Replacements in a minibinder against a PknH-like domain protein

An arginine, with a glutamate close by, marked the binding site among the strands and loops of the target, a PknH-like extracellular domain-containing protein from Actinomycetes. The binder was a 65-residue miniprotein. Every structure here was predicted, and every verdict on binding came from scoring those models, not from measurement.

Target sequence, possibly one domain of the protein: MRSCLVAAATLVLLATTTGCDDVEAKPKGAVAVGADALSTTQKDALVTVKRAVTSATQASGGTPHQVGDRTNASTCGELYPKRFQTLEVNGSFVVEGAERAAVVADVRDAWLAEGWKPKVGGAEVAGEDDQVSATVPSSSGVELSVRATVLQGTGKAPVNISVSTPCLDLSEEALADLDVQPVDED

Starting binder: GRYVYRIKIFIFKGPELNYVFIEVYRQDVDDPDDLRLIRVVLKEFESDEELEEIIRRVREEVARL

Structure prediction before any mutation:
Amino acid sequence: MRSCLVAAATLVLLATTTGCDDVEAKPKGAVAVGADALSTTQKDALVTVKRAVTSATQASGGTPHQVGDRTNASTCGELYPKRFQTLEVNGSFVVEGAERAAVVADVRDAWLAEGWKPKVGGAEVAGEDDQVSATVPSSSGVELSVRATVLQGTGKAPVNISVSTPCLDLSEEALADLDVQPVDED
Amino acid sequence: GRYVYRIKIFIFKGPELNYVFIEVYRQDVDDPDDLRLIRVVLKEFESDEELEEIIRRVREEVARL
Repeated sequence: MRSCLVAAATLVLLATTTGCDDVEAKPKGAVAVGADALSTTQKDALVTVKRAVTSATQASGGTPHQVGDRTNASTCGELYPKRFQTLEVNGSFVVEGAERAAVVADVRDAWLAEGWKPKVGGAEVAGEDDQVSATVPSSSGVELSVRATVLQGTGKAPVNISVSTPCLDLSEEALADLDVQPVDED
Repeated sequence: GRYVYRIKIFIFKGPELNYVFIEVYRQDVDDPDDLRLIRVVLKEFESDEELEEIIRRVREEVARL
């Protein structure tokens, strides 16, 4: 008795109290996104990563830097249906002659100066307190997460900056648009 | 419970900056909303061979989990 549409007869409607809503895992807090909102969110993430990297490198004295020019999609987890995707774009730079803690402070101050809301709580990597996080609203209404991860190298501090979406519940049209990725043309 | 793992790899190649950023996520089979970032690697590399070795080591580490 796993099929909930088997008994569509009116008398069987009394027996239709059987649930059909437990078949598919659904991430908590997924944000419904159609094709137009997906496109807008992608553009806003690219703008945001450029601002995040630029302000962070200027504040910390970091050079050289690189900034991603497209969002990358991945499932919200291996156990969820494919329509649940998160978008991410990254940038990277290094601060020569710097200690990790100083770079963390510089980046935090830079993003406060951008007017972004600090994100507190939720250690995601055990023993790592070298992250700076903020949230940035997008024009689509999707709230973006901005995160810097600062590691300690010998005589330098490498930095990765990630701009990501929450888990998105993509419409069929949005998912199809996402799967049609343009070839990198340089 | 049991876990599944996802490795995300971001590669930066530029005139003066070659870095790989790797994240390993763990998802709890019994609680799929329990998705955690458990490993971060951010390393400079000088060649494609070195890059491949960094990635291979992370994949081997995850395979032993």

The binder met the site with three strands and their loops, its E23 lying near that pair of target residues, R147 and E88. Each variant was compared with the reference, the best design up to that point. Replaced residues always belong to the binder, and the partners they touched belong to the target.

The first variant was Y19→A + P32→V. Y19, on the second strand, had packed on target V94 and P158, and loop residue P32 on L79 and Y80. The pair was predicted to bind worse, and no reliable pose emerged. Losing either the aromatic ring or the proline's rigidity could have been responsible.

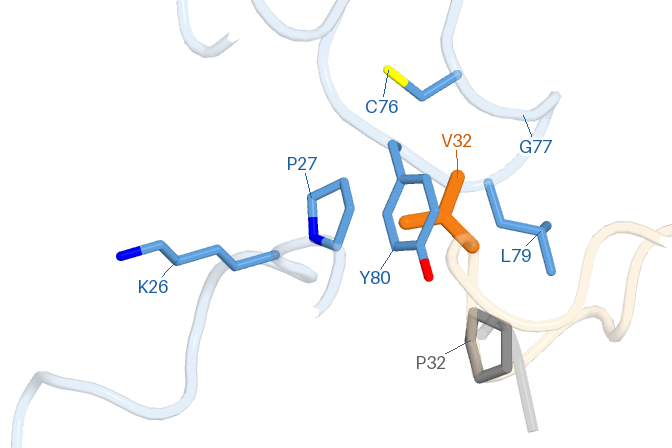
P32→V, laid onto the earlier pose, is shown near target L79 and Y80, with the old side chain gray, the new one orange and target residues blue. Dashes in these pictures mark polar contacts in a single prediction; some don't hold up in repeat predictions, and the text doesn't count them.

Q27→Y replaced a second-strand glutamine that hydrogen-bonded to the backbone of target E78 and lay against L79. It was predicted to be damaging. The model could not place the binder with confidence, perhaps because a bulky ring cannot reproduce the amide's fit against that backbone.

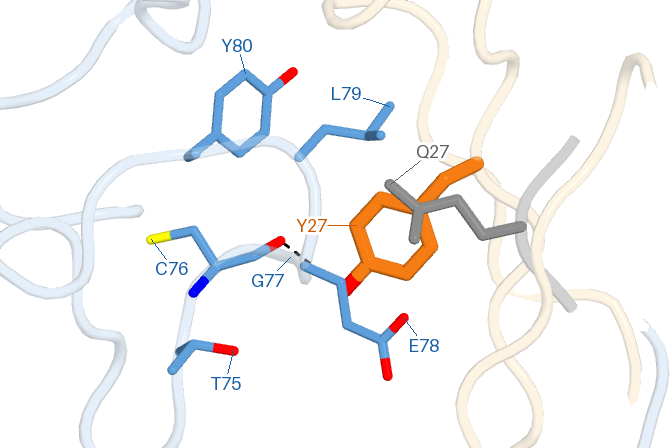
Q27→Y is shown beside target G77, E78, L79 and Y80.

In E16→D + L37→G, the loop glutamate had rested on target P64 and the third-strand leucine on V125. The changes were predicted to be tolerated, and the reference stayed. D16 still touched P64, G37 made a backbone hydrogen bond with target E124, and binder Y19 gained contacts with S92 and N160. The leucine was either dispensable or compensated for.

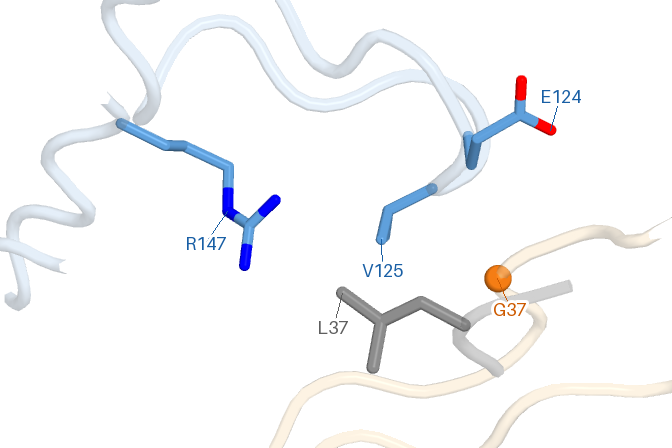
L37→G is shown with target E124, V125 and R147.

F21→R put a charge on the second strand, where phenylalanine had covered target T149 and N160. This variant was predicted to bind worse, and its placement was uncertain. Arginine probably covered those neutral side chains poorly, while bringing positive charge toward target R147.

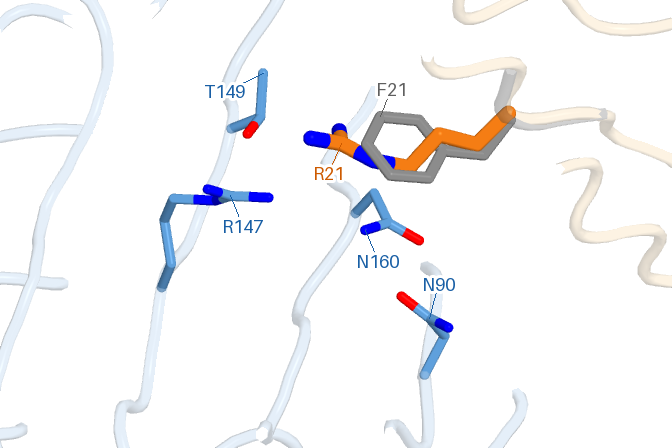
F21→R, laid onto the earlier pose, is shown with target N90, R147, T149 and N160.

F10→Y + F21→Q altered the first-strand ring lying on target N90 along with the ring over T149 and N160. The combination was predicted to destabilize the complex and gave no dependable pose. Both replacements added polar groups, which are costly to bury without partners, though neither could be blamed alone.

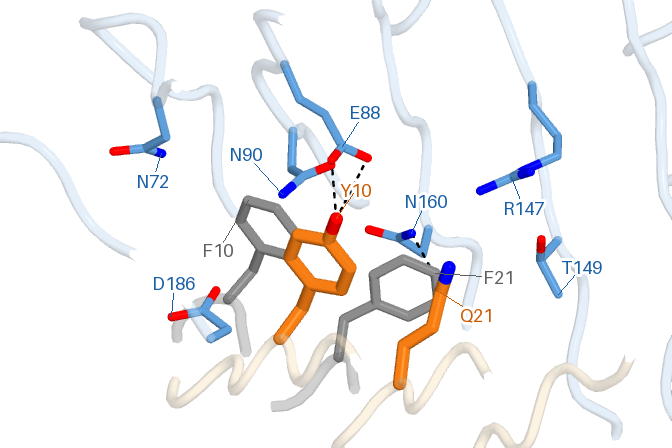
F10→Y + F21→Q is shown among target E88, N90, R147, T149 and N160.

Next came E16→P + L42→M. E16 had touched target P64, while L42, on the third strand, packed on L151, P158 and V159. The variant was predicted to bind better and became the reference. In a shifted pose, P16 had no lasting partner and M42 kept L151 and P158. Binder Y19 gained a hydrogen bond to target S92, and F21 reached P158 and V159. A stiffer loop or a more adaptable nonpolar side chain may have let the strands settle.

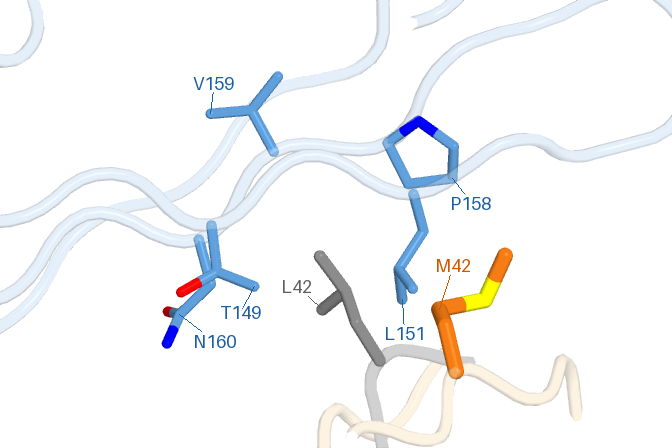
L42→M is shown against target T149, L151, P158, V159 and N160.

G14→S added a side chain to a loop glycine that had only grazed target Q66. It was predicted to be very harmful. S14 packed on target H65, but the binder moved, losing the contact of F10 with N160 and the hydrogen bonds of Y19 to S92 and R6 to S74. The turn probably depended on a backbone shape that glycine adopts most easily.

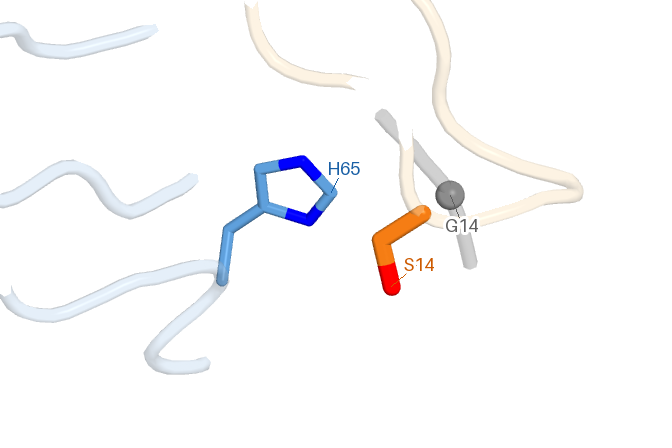
G14→S is shown next to target H65.

Y19→V + V29→S removed a tyrosine that bonded to target S92 and packed on S92 and V94, and a loop valine whose backbone bonded to Y80. Binding was predicted to be worse. V19 touched H65 instead, S29 had no steady partner, and binder Q27 lost a bond to the C76 backbone. Valine may have been too short to stand in for the ring, but the loop change could also have contributed.

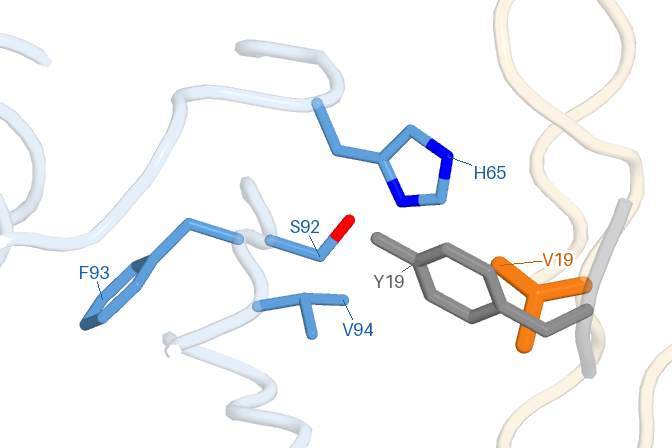
Y19→V is shown with target H65, S92, F93 and V94.

In F12→H + F21→R, first-strand F12 had lain across target Q66, N90, G91 and S92, and F21 across L151, P158, V159 and N160. The pair was predicted to bind far worse, with no trustworthy pose. Arginine at 21 had already been unfavorable alone, and a smaller, more polar ring at 12 plausibly added to the loss.

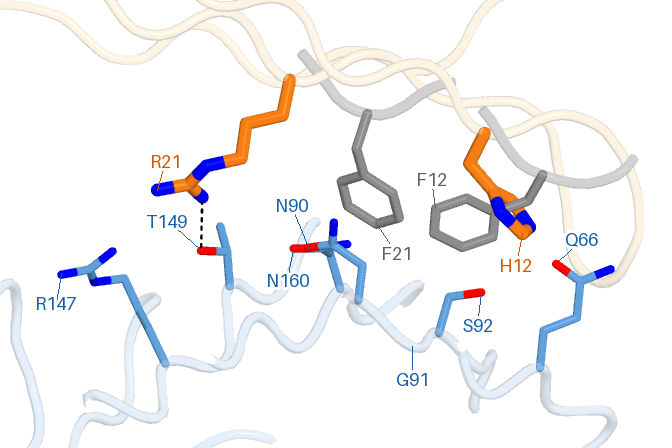
F12→H + F21→R is shown with target Q66, N90, S92, R147, T149 and N160.

F12→L + R39→Q changed the same F12 ring and a third-strand arginine that scarcely reached target V125. The prediction was for worse binding. Q39 remained marginal, while L12 touched H65 and Q66 but left N90, G91 and S92 as the pose shifted. This suggested that a flat ring covered that stretch of strand better than a branched chain, although position 12 was not changed alone.

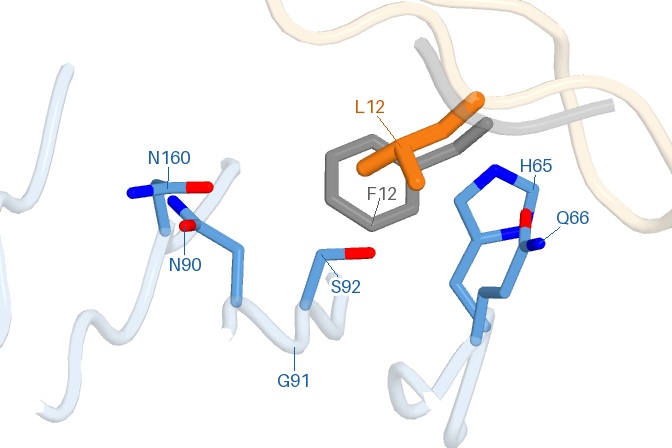
F12→L is shown near target H65, Q66, N90, G91 and S92.

R2→H + P32→M involved a loop arginine with no regular partner and the proline then packed on target P27, C76, Y80 and C167. These replacements were predicted to be harmless, though no improvement, and were not kept. H2 stayed free. The pose shifted, and M32 packed on A25, L79 and Y80, with a backbone bond to Y80. Proline was apparently not essential there.

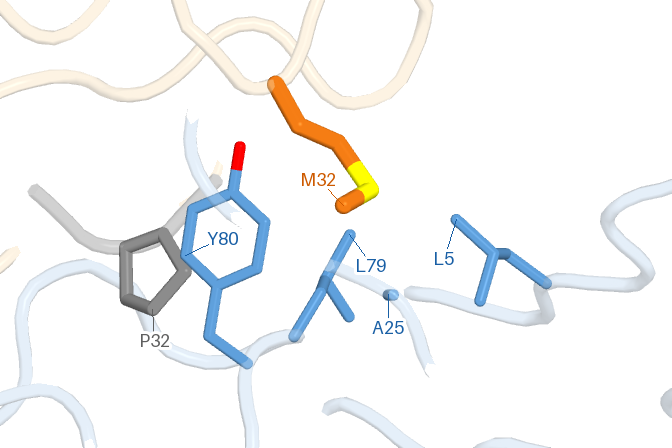
P32→M, with the old binder laid onto the new pose, is shown beside target A25, L79 and Y80.

K8→N + L17→R replaced the first-strand lysine salt-bridged to target E88 and a loop leucine that only brushed K156. Together they were predicted to destabilize the complex severely. N8 hardly reached E88, R17 hardly reached H65, and the displaced binder lost the bond from Y19 to S92. The missing charge pair was a likely cause, but the new loop arginine could have shared the blame.

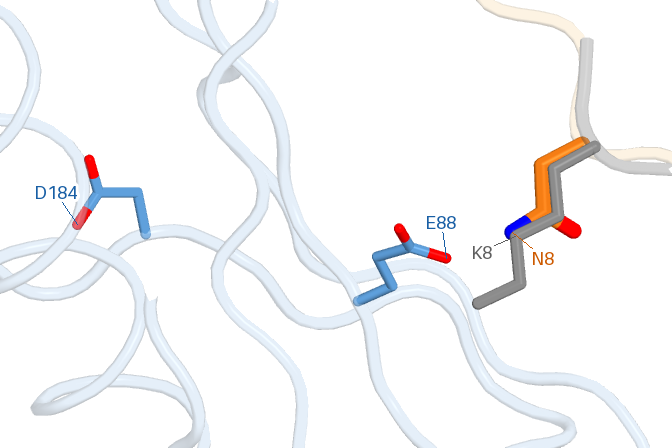
K8→N is shown with target E88 and D184.

In Y19→F + E44→L, the tyrosine had bonded to target S92 and packed on V94, and the third-strand glutamate had formed a salt bridge with K156. The variant was predicted to be advantageous and took over as the reference. With the pose adjusted, F19 packed on H65, S92, P158 and N160, and L44 on P158. Nonpolar packing around that target proline seemingly outweighed the lost polar bonds, though the credit could not be divided.

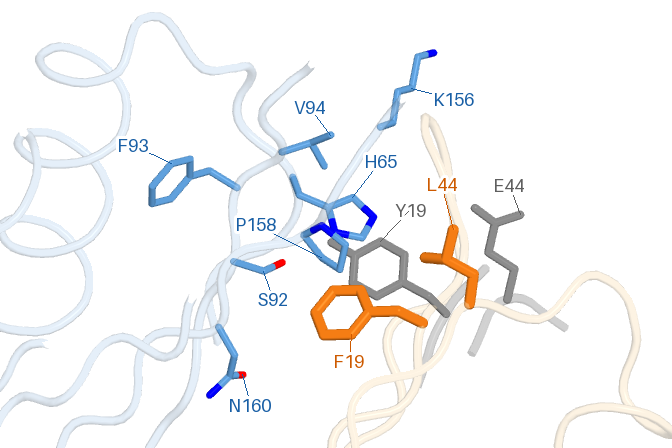
Y19→F + E44→L is shown among target H65, S92, V94, K156, P158 and N160.

R6→Q shortened a first-strand arginine that hydrogen-bonded to the side chain and backbone of target T75, packed on G77 and formed a salt bridge with E78. It was predicted to bind better and was carried forward. Q6 kept the T75 backbone bond and packed on G77 and E78, while binder F12 gained contact with N90. A compact neutral amide may have fitted this loop more easily, and exposed salt bridges often contribute little.

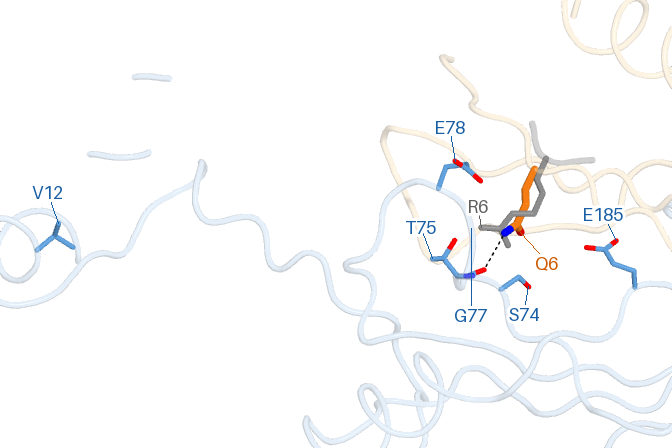
R6→Q is shown with target S74, T75, G77 and E78.

L37→V trimmed the leucine resting on target V125. Predicted binding was essentially unchanged, so leucine stayed. V37 made only glancing contact with V125, and binder Q6 no longer packed on E78. As with the earlier glycine, this side chain seemed to matter little.

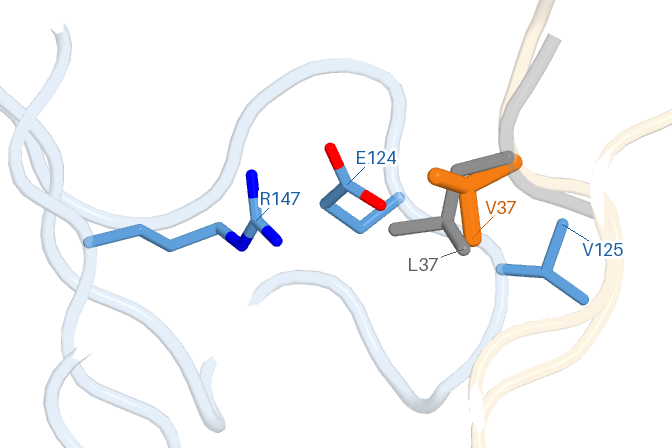
L37→V is shown near target E124, V125 and R147.

F19→I exchanged the ring spanning target H65, S92, P158 and N160 for a branched chain. On its own, this was predicted to be harmful. I19 retained only S92, and binder G14 and P16 lost their contacts with H65, although F10 and M42 gained others. Being nonpolar was evidently not enough at 19, where the breadth of a ring probably also supported the neighboring loop.

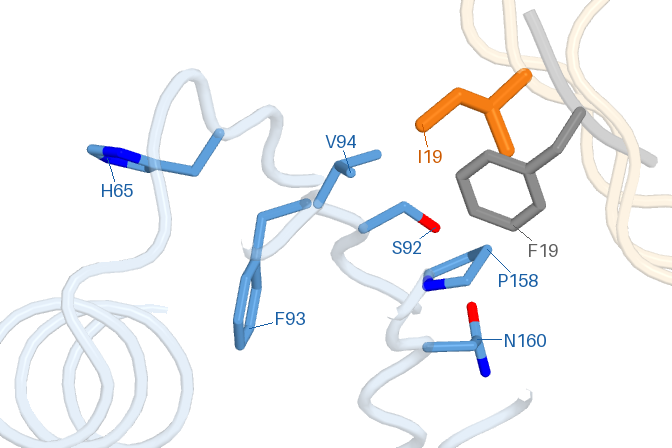
F19→I is shown with target H65, S92, V94, P158 and N160.

E53→R reversed a charge on the binder's helix, where the glutamate had no persistent target contact. It was predicted to be tolerated without benefit and was not adopted. R53 also stayed clear of the target, which likely explained the result, although binder V40 lost its contact with V125.

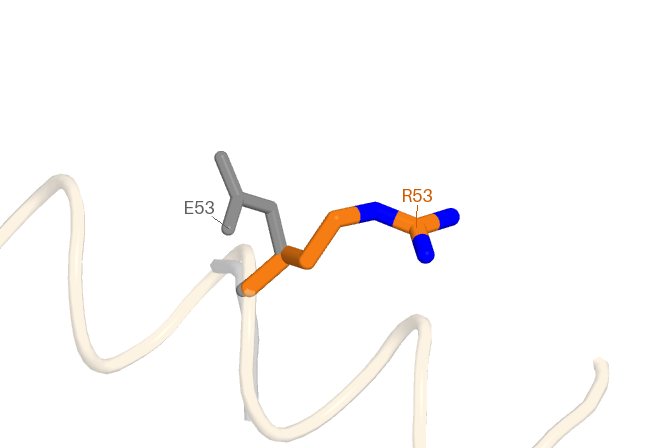
E53→R is shown with no target residue close enough to be drawn.

P16→D + E23→K changed the proline now packed on target H65 and V94, and the second-strand glutamate that paired with R147 while sitting near the like charge of E88. The variant was predicted to bind worse. K23 formed a salt bridge with E88 and a hydrogen bond to S162, but D16 only skimmed K156, and binder G14 lost its backbone bond to H65. Giving up R147 or loosening the loop may each have cost more than the new bridge returned.

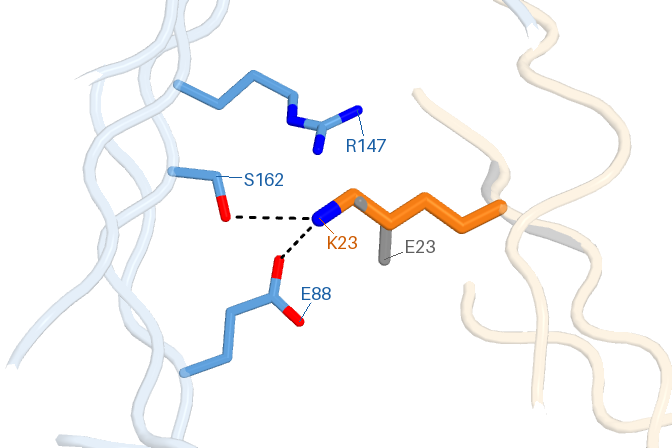
E23→K is shown with target E88, R147 and S162.

The best design overall carried R6→Q + E16→P + Y19→F + L42→M + E44→L. It was predicted to bind far better than the start, with a confidently modelled interface.

Final binder: GRYVYQIKIFIFKGPPLNFVFIEVYRQDVDDPDDLRLIRVVMKLFESDEELEEIIRRVREEVARL

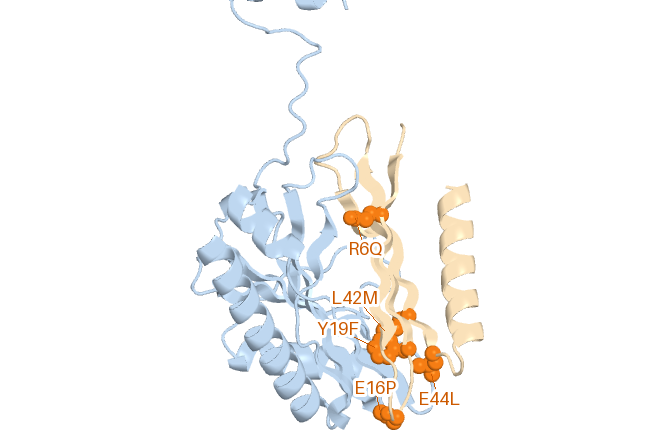
The final complex is shown with the target pale blue, the binder pale orange and the side chains that differ from the start as orange spheres.

Overall, the predictions favored a row of aromatic rings laid over the target's strands: binder F10 on E88 and N90, F12 from Q66 to S92, F19 between H65 and P158, and F21 on T149 and N160. Single replacements supported this at 19 and 21, while the evidence at 10 and 12 came from pairs. Nonpolar M42 and L44 extended the cover to target L151 and P158. The favored charges were binder K8 opposite E88 and E23 opposite R147, each likewise tested only in a pair. Along target T75 to L79, the models preferred glutamines at binder 6 and 27, bonding to the backbone. Near target H65 they favored glycine at 14, with proline at 16 in the best design. Binder positions 2, 32, 37 and 53 had some latitude. The predictions argued against smaller or more polar substitutes for the rings, a charge at 21, a bulky ring at 27, and even a small side chain at 14.